Engineer: Which surface of the target does this antibody Fv cover? The target is a HIT domain-containing protein from Blastocystis sp. subtype 1.

Target sequence: MMHPGCAVRAMATGESTLFEKIANKSIPSKLLFEDDVCCAFYDVHPCAPVHFLVVPKKCENLTQLRYMRDDQEALVGHLMHVASKLAIREGLGDGYRIVVNDGKDALQSVFHLHIHVIGGKKCGWPPI

Starting design: VH: EVQLVESGGGLVKPGGSLRLSCAASGYTISSYELHWVRQAPGKGLEWIGYILPSSGNTHYNEKFKTRFTISVDKAKNSAYLQMNSLRAEDTAVYYCTRFDSVSLWLAYWGQGTLVTVSS VL: DIQMTQSPSSLSASVGDRVTITCRASEDTYFTLAWYQQKPGKVPKLLIYDADNLQTGVPSRFSGTGSGTDYTLTISSLQPEDVATYFCQQDTKRTYTFGQGTKLEIK

Predicted structure:
Amino acid sequence: MMHPGCAVRAMATGESTLFEKIANKSIPSKLLFEDDVCCAFYDVHPCAPVHFLVVPKKCENLTQLRYMRDDQEALVGHLMHVASKLAIREGLGDGYRIVVNDGKDALQSVFHLHIHVIGGKKCGWPPI
Amino acid sequence: EVQLVESGGGLVKPGGSLRLSCAASGYTISSYELHWVRQAPGKGLEWIGYILPSSGNTHYNEKFKTRFTISVDKAKNSAYLQMNSLRAEDTAVYYCTRFDSVSLWLAYWGQGTLVTVSS
Amino acid sequence: DIQMTQSPSSLSASVGDRVTITCRASEDTYFTLAWYQQKPGKVPKLLIYDADNLQTGVPSRFSGTGSGTDYTLTISSLQPEDVATYFCQQDTKRTYTFGQGTKLEIK
């Protein structure tokens, strides 16, 4: 039985993730934003009037937030900055929610870090 | 060093068409969104639209949406502004501009190219 | 569309003066406002981003402040090379609107 970290690495090193394929244009998508390290695109199953993802172009073993290396802190900070700027660009100035799902109980299904930005309606509390 | 160079401006009659070019150097054009902005003589700046060159997604100021089209040729590292049904009020210097990844605002500007629409 | 109105449309000031230029938006821009400088015969140059962040290479005499609909660009001690037209720009709801400009002259 593989160590959980080993399984994550084997998956990341074995093939491109869905989001890497979107970033390198192997899968057609309507990008919302792109720079040299990240891109953003709308979720195919939106849960709110505005729902998009911000992802690094290359996974580089960042399959879940828990595996962030010290040398990836600047990248993740940039993703959050882009998420906040795009939220305003998308008309979410009155508020939005950012979600990062990590692991089984969070129902993570793509093992490539992705930041959800969700808004365009009044959000509920508690968050689940 | 990032540079943007516009070309293709000139004199055109009302109702005519013109295609402006924006040659990028010092970076890969497909990596960043690229905007077009114009400035009529003695007037202020007016945003036209942008393109995400990798996907071809565009977004326009509604004023120009029916007459102007932004496109890219990744192989030539260049963007284009196709202008149709030109009017005298379209006389302006046209700039291509790219945002800076730190500020996320328009920090890189070309020198501009003059379009004159007159009989 | 969000309309951006700058005040004053033009002004003259002496070297060393404190200069203020205002930008009023027709609705909240949530701090997503930039200031540009355009010297005569030159292209626009980004000065301030997100209301109060100084762009790299811009002299510290330039500063920005504001929130909501009201934003201000300040030059703490005017220099001869600051002769230019200044523009604000907002970036909300994909309506990327510039103000009409403020022309600044020396004297």
């Amino acid at each position: 039985m593989m160590h959980p970290g080993c399984a994550v690495r084997a998956m990341a090193t074995g093939e491109s993730t869905l989001f890497e394929k979107i970033a390198n244009k192997s899968i057609p998508s309507k990008l919302l934003f792109e720079d040299d390290v990240c891109c953003a695109f709308y979720d195919v199953h939106p849960c709110a009037p505005v729902h998009f993802l911000v992802v690094p172009k290359k996974c580089e073993n960042l399959t879940q937030l828990r595996y962030m290396r010290d040398d990836q802190e600047a990248l993740v900070g940039h993703l959050m900055h882009v998420a906040s700027k795009l939220a305003i660009r998308e008309g979410l100035g009155d508020g939005y929610r950012i979600v990062v799902n990590d692991g089984k109980d969070a129902l993570q299904s793509v093992f490539h870090l992705h930041i959800h930005v969700i808004g365009g309606k009044k959000c509920g509390w508690p968050p689940i | 060093e990032v540079q943007l160079v516009e070309s293709g401006g000139g004199l055109v009659k009302p109702g005519g068409s013109l295609r402006l070019s924006c040659a990028a150097s010092g970076y890969t054009i497909s990596s960043y969104e690229l905007h077009w902005v114009r400035q009529a003589p003695g007037k202020g700046l007016e945003w036209i639209g942008y393109i995400l060159p990798s996907s071809g997604n565009t977004h326009y100021n509604e004023k120009f949406k029916t007459r102007f089209t932004i496109s890219v040729d990744k192989a030539k590292n260049s963007a284009y502004l196709q202008m149709n049904s030109l009017r005298a009020e379209d006389t302006a210097v046209y700039y291509c501009t790219r945002f800076d990844s730190v500020s996320l605002w328009l920090a890189y500007w070309g020198q501009g190219t003059l379009v004159t629409v007159s009989s | 569309d969000i309309q951006m109105t700058q005040s004053p449309s033009s002004l003259s000031a002496s070297v060393g003066d404190r200069v203020t230029i205002t930008c009023r938006a027709s609705e909240d821009t949530y701090f997503t406002l930039a200031w540009y400088q355009q010297k005569p015969g030159k292209v626009p140059k980004l000065l301030i981003y997100d209301a109060d962040n100084l762009q790299t290479g811009v002299p510290s005499r330039f500063s920005g402040t504001g929130s909501g609909t009201d934003y201000t660009l300040t030059i703490s001690s005017l220099q001869p090379e600051d002769v230019a037209t200044y523009f604000c720009q907002q970036d909300t709801k994909r309506t990327y609107t510039f103000g009409q400009g403020t022309k600044l002259e020396i004297k």

Analyst: It covers two neighboring features, with residues numbered sequentially along each chain. The heavy chain's CDR-H1 and CDR-H2 follow target Lys30 to Asp36, a short strand and its flanking loops. CDR-H3 and the light chain meet the helix carrying target Lys85, Ile88 and Arg89. Every structure and outcome here is a prediction, with no measured affinity behind it.

Engineer: What happens with heavy Leu52→Trp and light Arg94→Gln?

Analyst: The variant ranks far lower than the starting design, which remains our reference. Heavy Leu52 rests against target Leu31, Leu32 and Phe33, while light Arg94 forms a salt bridge with target Glu90. The variant has no reliable modelled pose, so I can't describe new contacts or separate the changes.

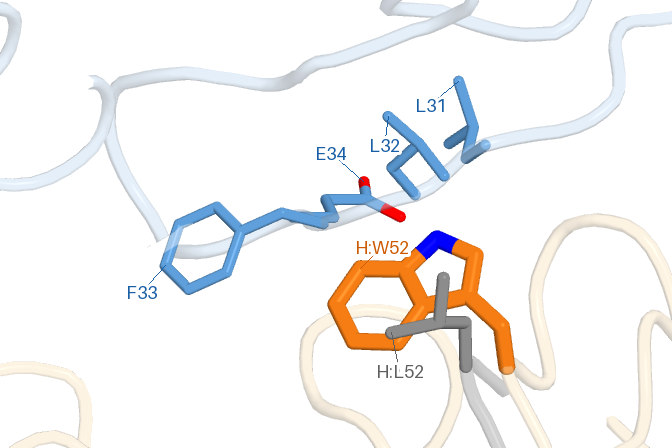
Heavy Leu52→Trp is shown near target Leu31 to Glu34, with the old side chain gray, the new one orange and target residues blue. Throughout, dashed lines are the polar contacts of just the one model drawn; some don't hold up in repeat predictions, and the text doesn't count them.

Engineer: And heavy Glu33→Leu with light Arg94→Trp?

Analyst: That is predicted to bind far worse, so neither stays. Heavy Leu33 touches target Phe33 but gives up the salt bridge to target Arg89. Light Trp94 lies against target Leu32 and Arg89, with a hydrogen bond replacing the salt bridge to Glu90. The new packing apparently cannot make up for the lost charge pairing.

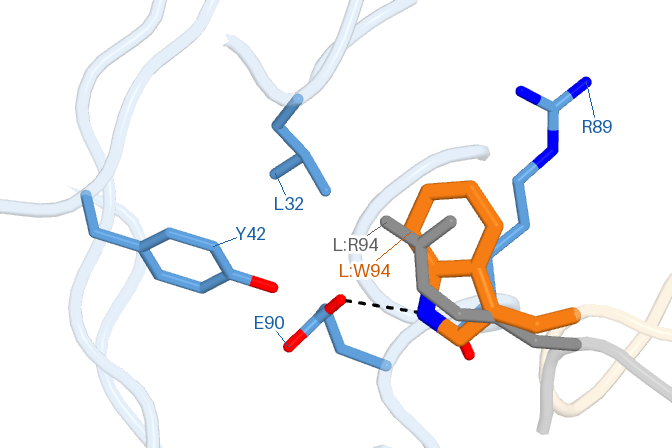
Light Arg94→Trp is shown with target Leu32, Tyr42, Arg89 and Glu90.

Engineer: How about heavy Ser31→Ala and heavy Ser103→Asp?

Analyst: The pair scores below the reference and is dropped. Heavy Ala31 keeps serine's contacts with target Asp35 and Asp36, and heavy position 103 only grazes target Lys85 either way. The contacts don't explain the decline.

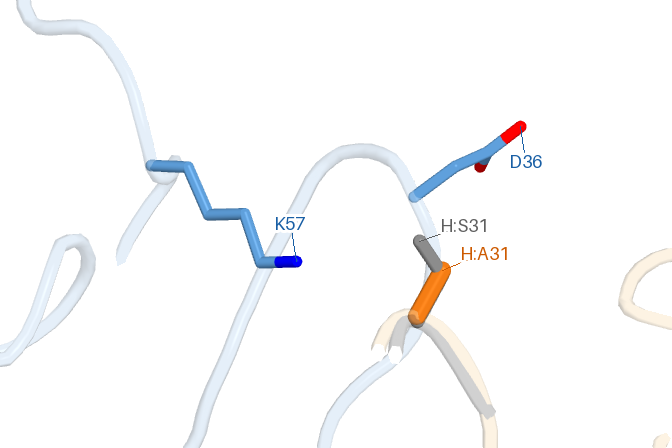
Heavy Ser31→Ala is shown with target Asp36 and Lys57.

Engineer: What does heavy Leu104→Phe do in CDR-H3?

Analyst: It is expected to enhance affinity, and becomes the reference. Leucine touches target His81, Val82 and Lys85. Phenylalanine leaves His81 but adds target Phe33 and Leu86, plausibly filling the hydrophobic space between strand and helix more fully. Nearby, heavy Ser101 gains a hydrogen bond to target Asp35.

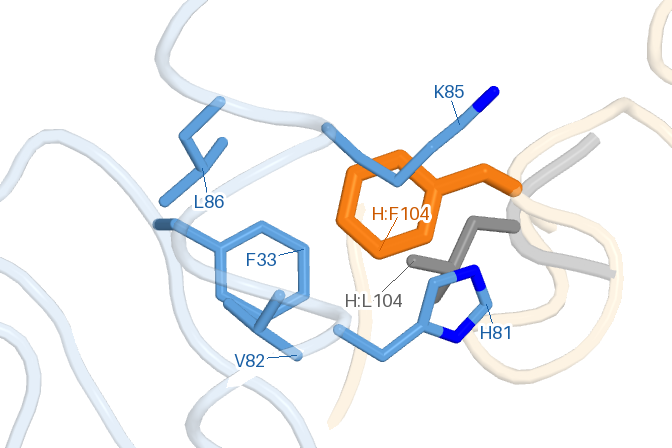
Heavy Leu104→Phe is shown among target Phe33, His81, Val82, Lys85 and Leu86.

Engineer: Suppose we combine heavy Leu52→Ile with light Asp91→Val?

Analyst: That ranks about level, so the reference stands. Heavy Ile52 covers the same target residues as leucine. Light Val91, in CDR-L3, trades a salt bridge with target Arg89 for packing against it, which suggests that this particular bridge is dispensable.

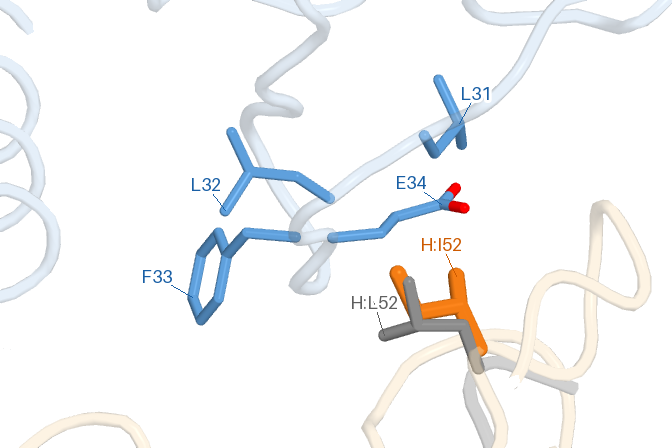
Heavy Leu52→Ile is shown beside target Leu31 to Glu34.

Engineer: What about heavy Asn57→Asp by itself?

Analyst: Predicted binding is essentially unchanged, and the reference keeps asparagine. Both residues hydrogen-bond to the backbone of target Leu31. Aspartate also touches target Lys30, but forms no salt bridge in this model.

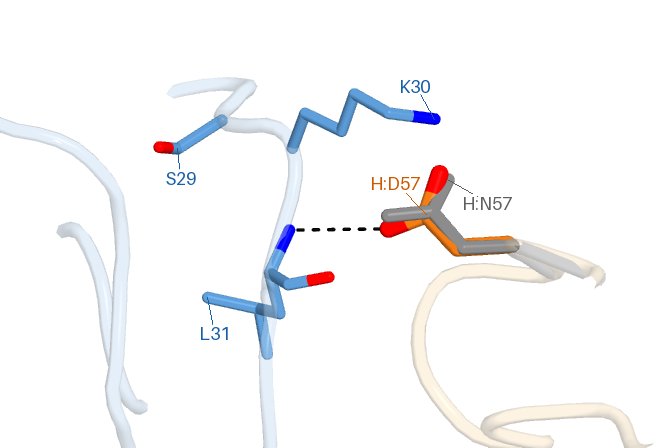
Heavy Asn57→Asp is shown with target Ser29, Lys30 and Leu31.

Engineer: How does heavy Phe104→Tyr fare?

Analyst: It is computed to be strongly unfavorable, so phenylalanine stays. Tyrosine gains a hydrogen bond to target His78 but loses contact with Leu86, and heavy Ser101 lets go of target Asp35. My inference is that the hydroxyl fits poorly in this largely hydrophobic space, even with a bonding partner.

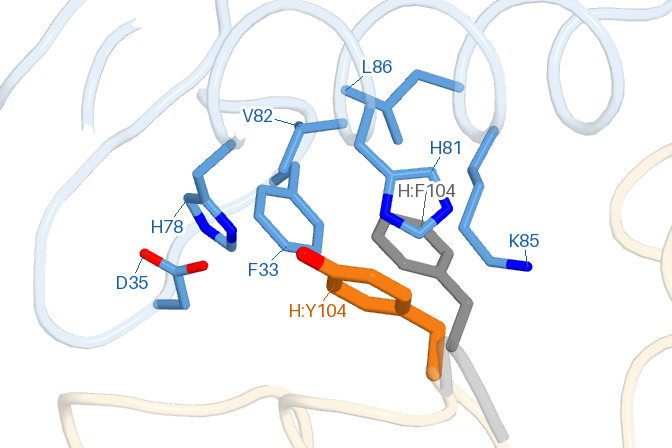
Heavy Phe104→Tyr is shown with target residues including Phe33, His78, Val82 and Leu86.

Engineer: And two light-chain changes, Thr32→Glu and Asp91→Asn?

Analyst: They score about the same as the reference and aren't kept. Light Glu32 retains threonine's contact with target Ile88 and adds a salt bridge to Lys85, while light Asn91 loses the bridge to target Arg89. The gain and loss may cancel, or both may matter little.

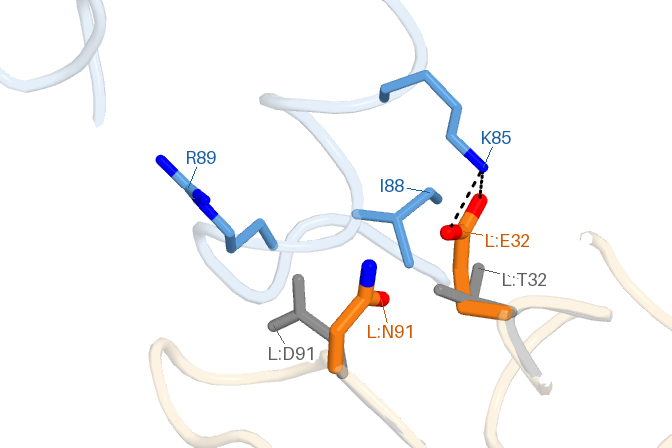
Light Thr32→Glu and Asp91→Asn are shown with target Lys85, Ile88 and Arg89.

Engineer: What if heavy Phe104→Tyr comes with light Thr92→Ser?

Analyst: The combination ranks far lower and is discarded. Heavy Tyr104 again bonds to target His78, now losing both Val82 and Leu86. Light Ser92, lacking threonine's methyl, nearly leaves target Ile88. Tyrosine alone causes a large decline, so serine's share is unclear.

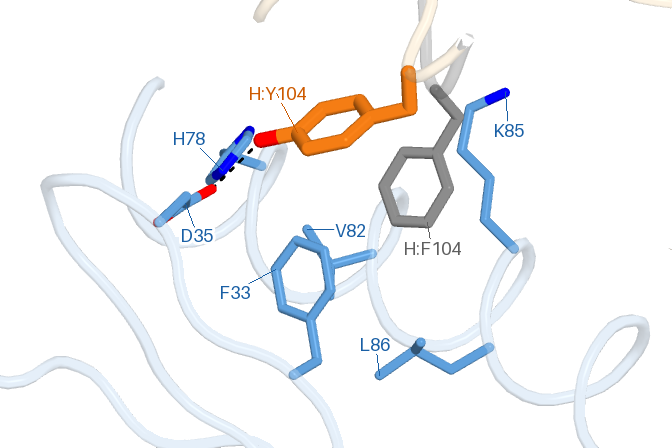
Heavy Phe104→Tyr is shown with target Phe33, Asp35, His78, Val82, Lys85 and Leu86.

Engineer: How does heavy Leu52→Phe compare?

Analyst: It is expected to reduce affinity, so leucine remains. The ring touches target Leu32 and Phe33 but loses Leu31, and heavy Phe104 slips off target Leu86. A branched aliphatic side chain seems to fit this strand better than a flat ring.

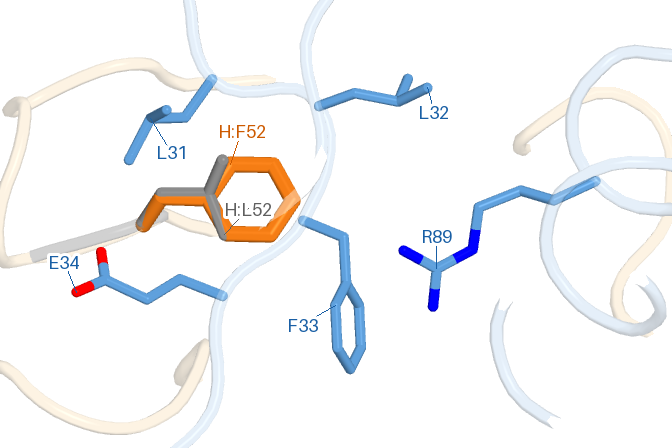
Heavy Leu52→Phe is shown with target Leu31 to Glu34 and Arg89.

Engineer: What about light Tyr30→Thr in CDR-L1?

Analyst: This variant scores below the reference, which keeps tyrosine. The tyrosine lies against target Ile88 and Gly93 and hydrogen-bonds to Asp94. Threonine retains only the Gly93 contact, presumably because it is too short to span the end of the helix.

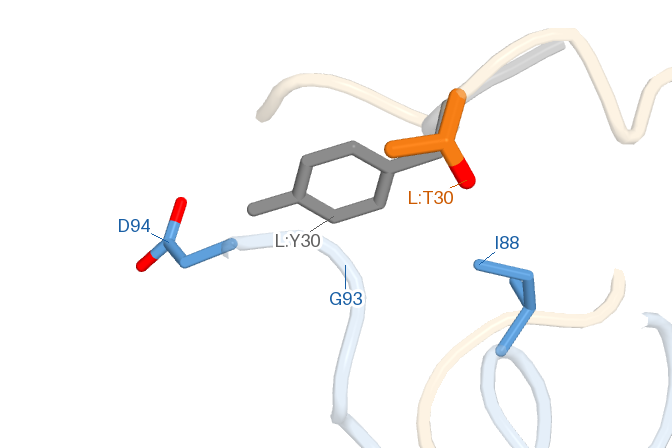
Light Tyr30→Thr is shown with target Ile88, Gly93 and Asp94.

Engineer: And heavy Asn57→Asp together with light Thr32→Ser?

Analyst: This one is predicted to bind better, and both changes enter the reference. Heavy Asp57 keeps the bond to target Leu31 and now forms a salt bridge with Lys30. Light Ser32 exchanges packing on target Ile88 for a hydrogen bond to Lys85, while light Asp91 loses its bridge to target Arg89. Aspartate alone makes no difference, so the gain probably needs the serine, either itself or in combination.

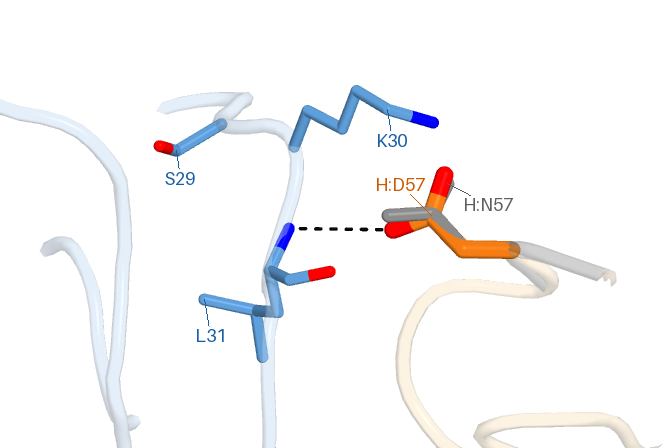
Heavy Asn57→Asp is shown beside target Ser29, Lys30 and Leu31.

Engineer: What comes of heavy Tyr32→Ile and heavy Phe99→Asn?

Analyst: The pair is computed to be unfavorable and is set aside. Heavy Tyr32 covers target Asp35 and Asp36, hydrogen-bonding to the latter, and heavy Phe99 touches target Phe33. Their smaller replacements hardly reach the target, so either lost ring could be responsible.

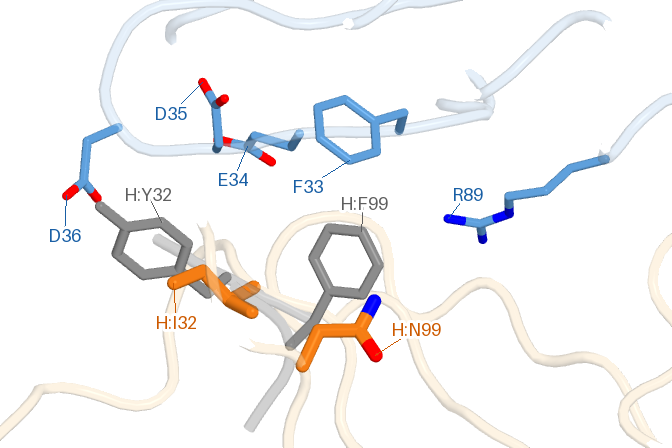
Heavy Tyr32→Ile and Phe99→Asn are shown with target Phe33 to Asp36 and Arg89.

Engineer: How about heavy Ser31→Ala with heavy Leu52→Tyr?

Analyst: Predicted binding is much worse, and the reference holds. Heavy Ala31 loosens its contact with target Asp36. Heavy Tyr52 bonds to the backbone of target Leu32 but loses Leu31, as phenylalanine does. That fits a poor tolerance for rings here, though alanine may contribute.

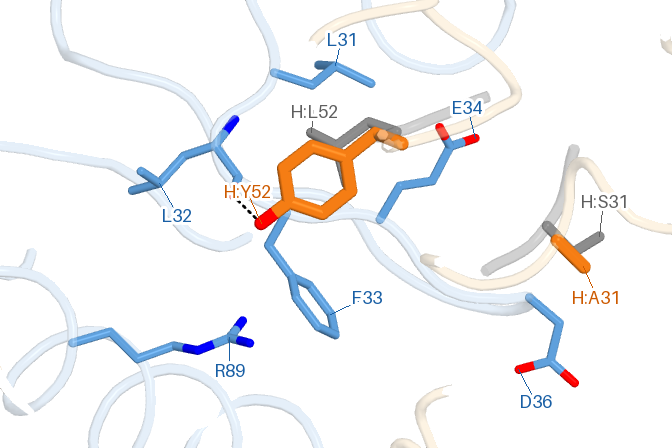
Heavy Leu52→Tyr and Ser31→Ala are shown with target Leu31 to Glu34, Asp36 and Arg89.

Engineer: What happens with heavy Phe104→Leu and light Asp91→Val?

Analyst: The variant ranks higher and becomes the reference. Heavy Leu104 keeps only target Lys85, giving up Phe33, Val82 and Leu86. Light Val91 settles against target Arg89, which the aspartate by now only brushes. Elsewhere, heavy Ser31 gains backbone hydrogen bonds to target Asp36 and Lys57, and heavy Glu33 gains one to target Glu34, although light Ser32 loses its bond to target Lys85. A slight reseating may outweigh the lost ring contacts, but neither change is isolated in this background.

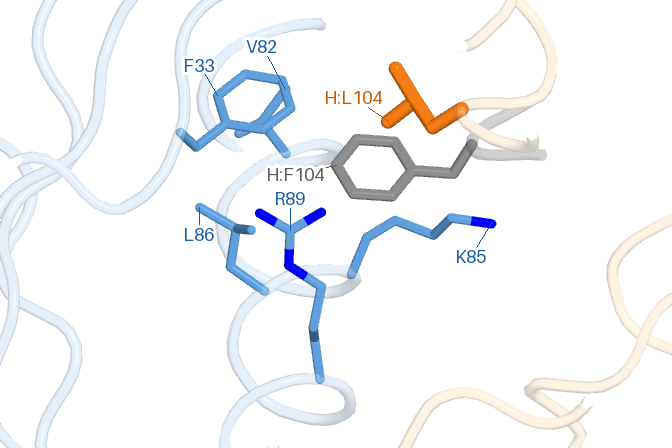
Heavy Phe104→Leu is shown with target Phe33, Val82, Lys85, Leu86 and Arg89.

Engineer: And heavy Ser54→Leu with heavy Asp57→Tyr?

Analyst: They are expected to reduce affinity sharply, so both are dropped. Heavy Leu54 loses serine's side-chain hydrogen bond to target Glu34. Heavy Tyr57 still touches target Lys30, but loses the Leu31 backbone bond and the salt bridge, which in this reference goes to target Lys25. Small polar residues seem better suited to this edge of CDR-H2.

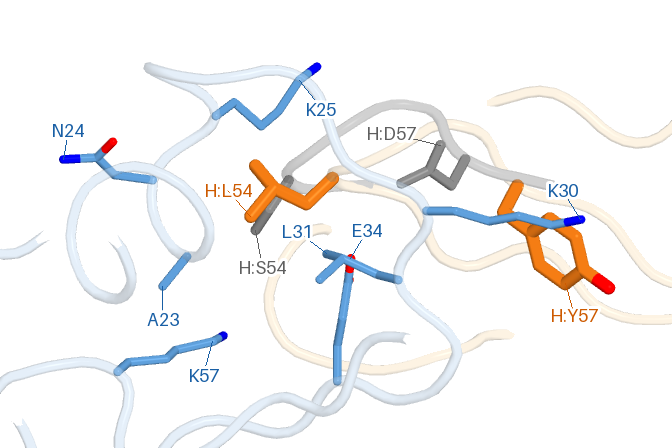
Heavy Ser54→Leu and Asp57→Tyr are shown with target residues including Lys25, Lys30, Leu31 and Glu34.

Engineer: What about heavy Ser55→Asn and light Arg94→Gly?

Analyst: They rank about even with the reference and aren't adopted. Heavy Asn55 adds target Lys25 to serine's contacts with Ala23 and Leu31. Light Gly94 loses the salt bridge to target Glu90 but keeps the backbone bond to Arg89. The arginine side chain therefore looks dispensable, unless asparagine compensates.

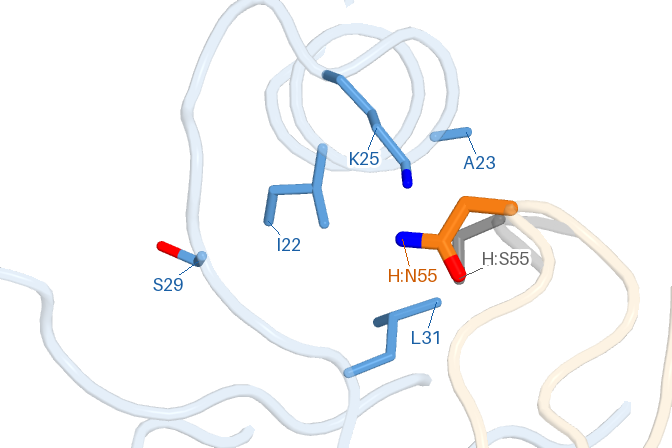
Heavy Ser55→Asn is shown with target Ile22, Ala23, Lys25, Ser29 and Leu31.

Engineer: Which design comes out best overall?

Analyst: The one carrying heavy Asn57→Asp, light Thr32→Ser and light Asp91→Val, with heavy position 104 back at leucine. It is predicted to bind far better than the start, and its interface is modelled with confidence.

Final design: VH: EVQLVESGGGLVKPGGSLRLSCAASGYTISSYELHWVRQAPGKGLEWIGYILPSSGDTHYNEKFKTRFTISVDKAKNSAYLQMNSLRAEDTAVYYCTRFDSVSLWLAYWGQGTLVTVSS VL: DIQMTQSPSSLSASVGDRVTITCRASEDTYFSLAWYQQKPGKVPKLLIYDADNLQTGVPSRFSGTGSGTDYTLTISSLQPEDVATYFCQQVTKRTYTFGQGTKLEIK

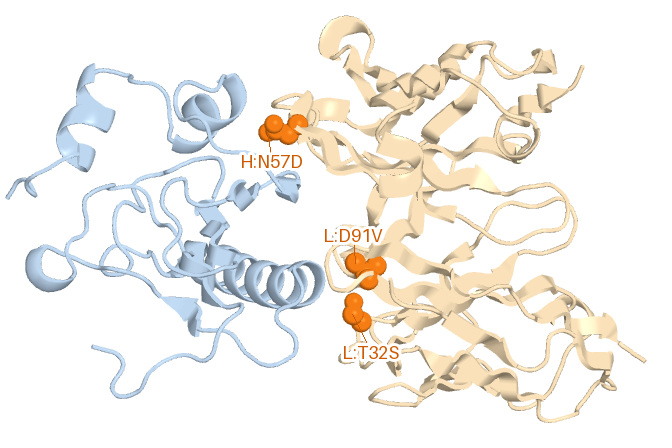
The whole final complex is shown with the target pale blue, the binder pale orange and side chains that differ from the start as orange spheres.

Engineer: So what does this target want from a binder?

Analyst: Along the strand, the predictions favor a branched aliphatic residue at heavy 52 against target Leu31 to Phe33. Around it they favor small polar residues, with heavy Ser54 bonding to target Glu34 and heavy Asp57 near target Lys25 and Lys30. Heavy Ser31, Tyr32 and Phe99 appear worth keeping around target Phe33 to Asp36, though their evidence comes from paired changes.

On the helix, they favor light Tyr30 reaching from target Ile88 to Asp94, and a nonpolar residue at heavy 104, leucine or phenylalanine depending on its surroundings. The best design meets target Lys85 with light Asp50, and target Arg89 with heavy Glu33, light Val91, light Tyr96 and the CDR-L3 backbone. Not every salt bridge seems necessary, as light 91 and 94 suggest.

The predictions argue against rings at heavy 52, tyrosine at heavy 104, shortening light Tyr30, and putting bulky residues at heavy 54 and 57 together.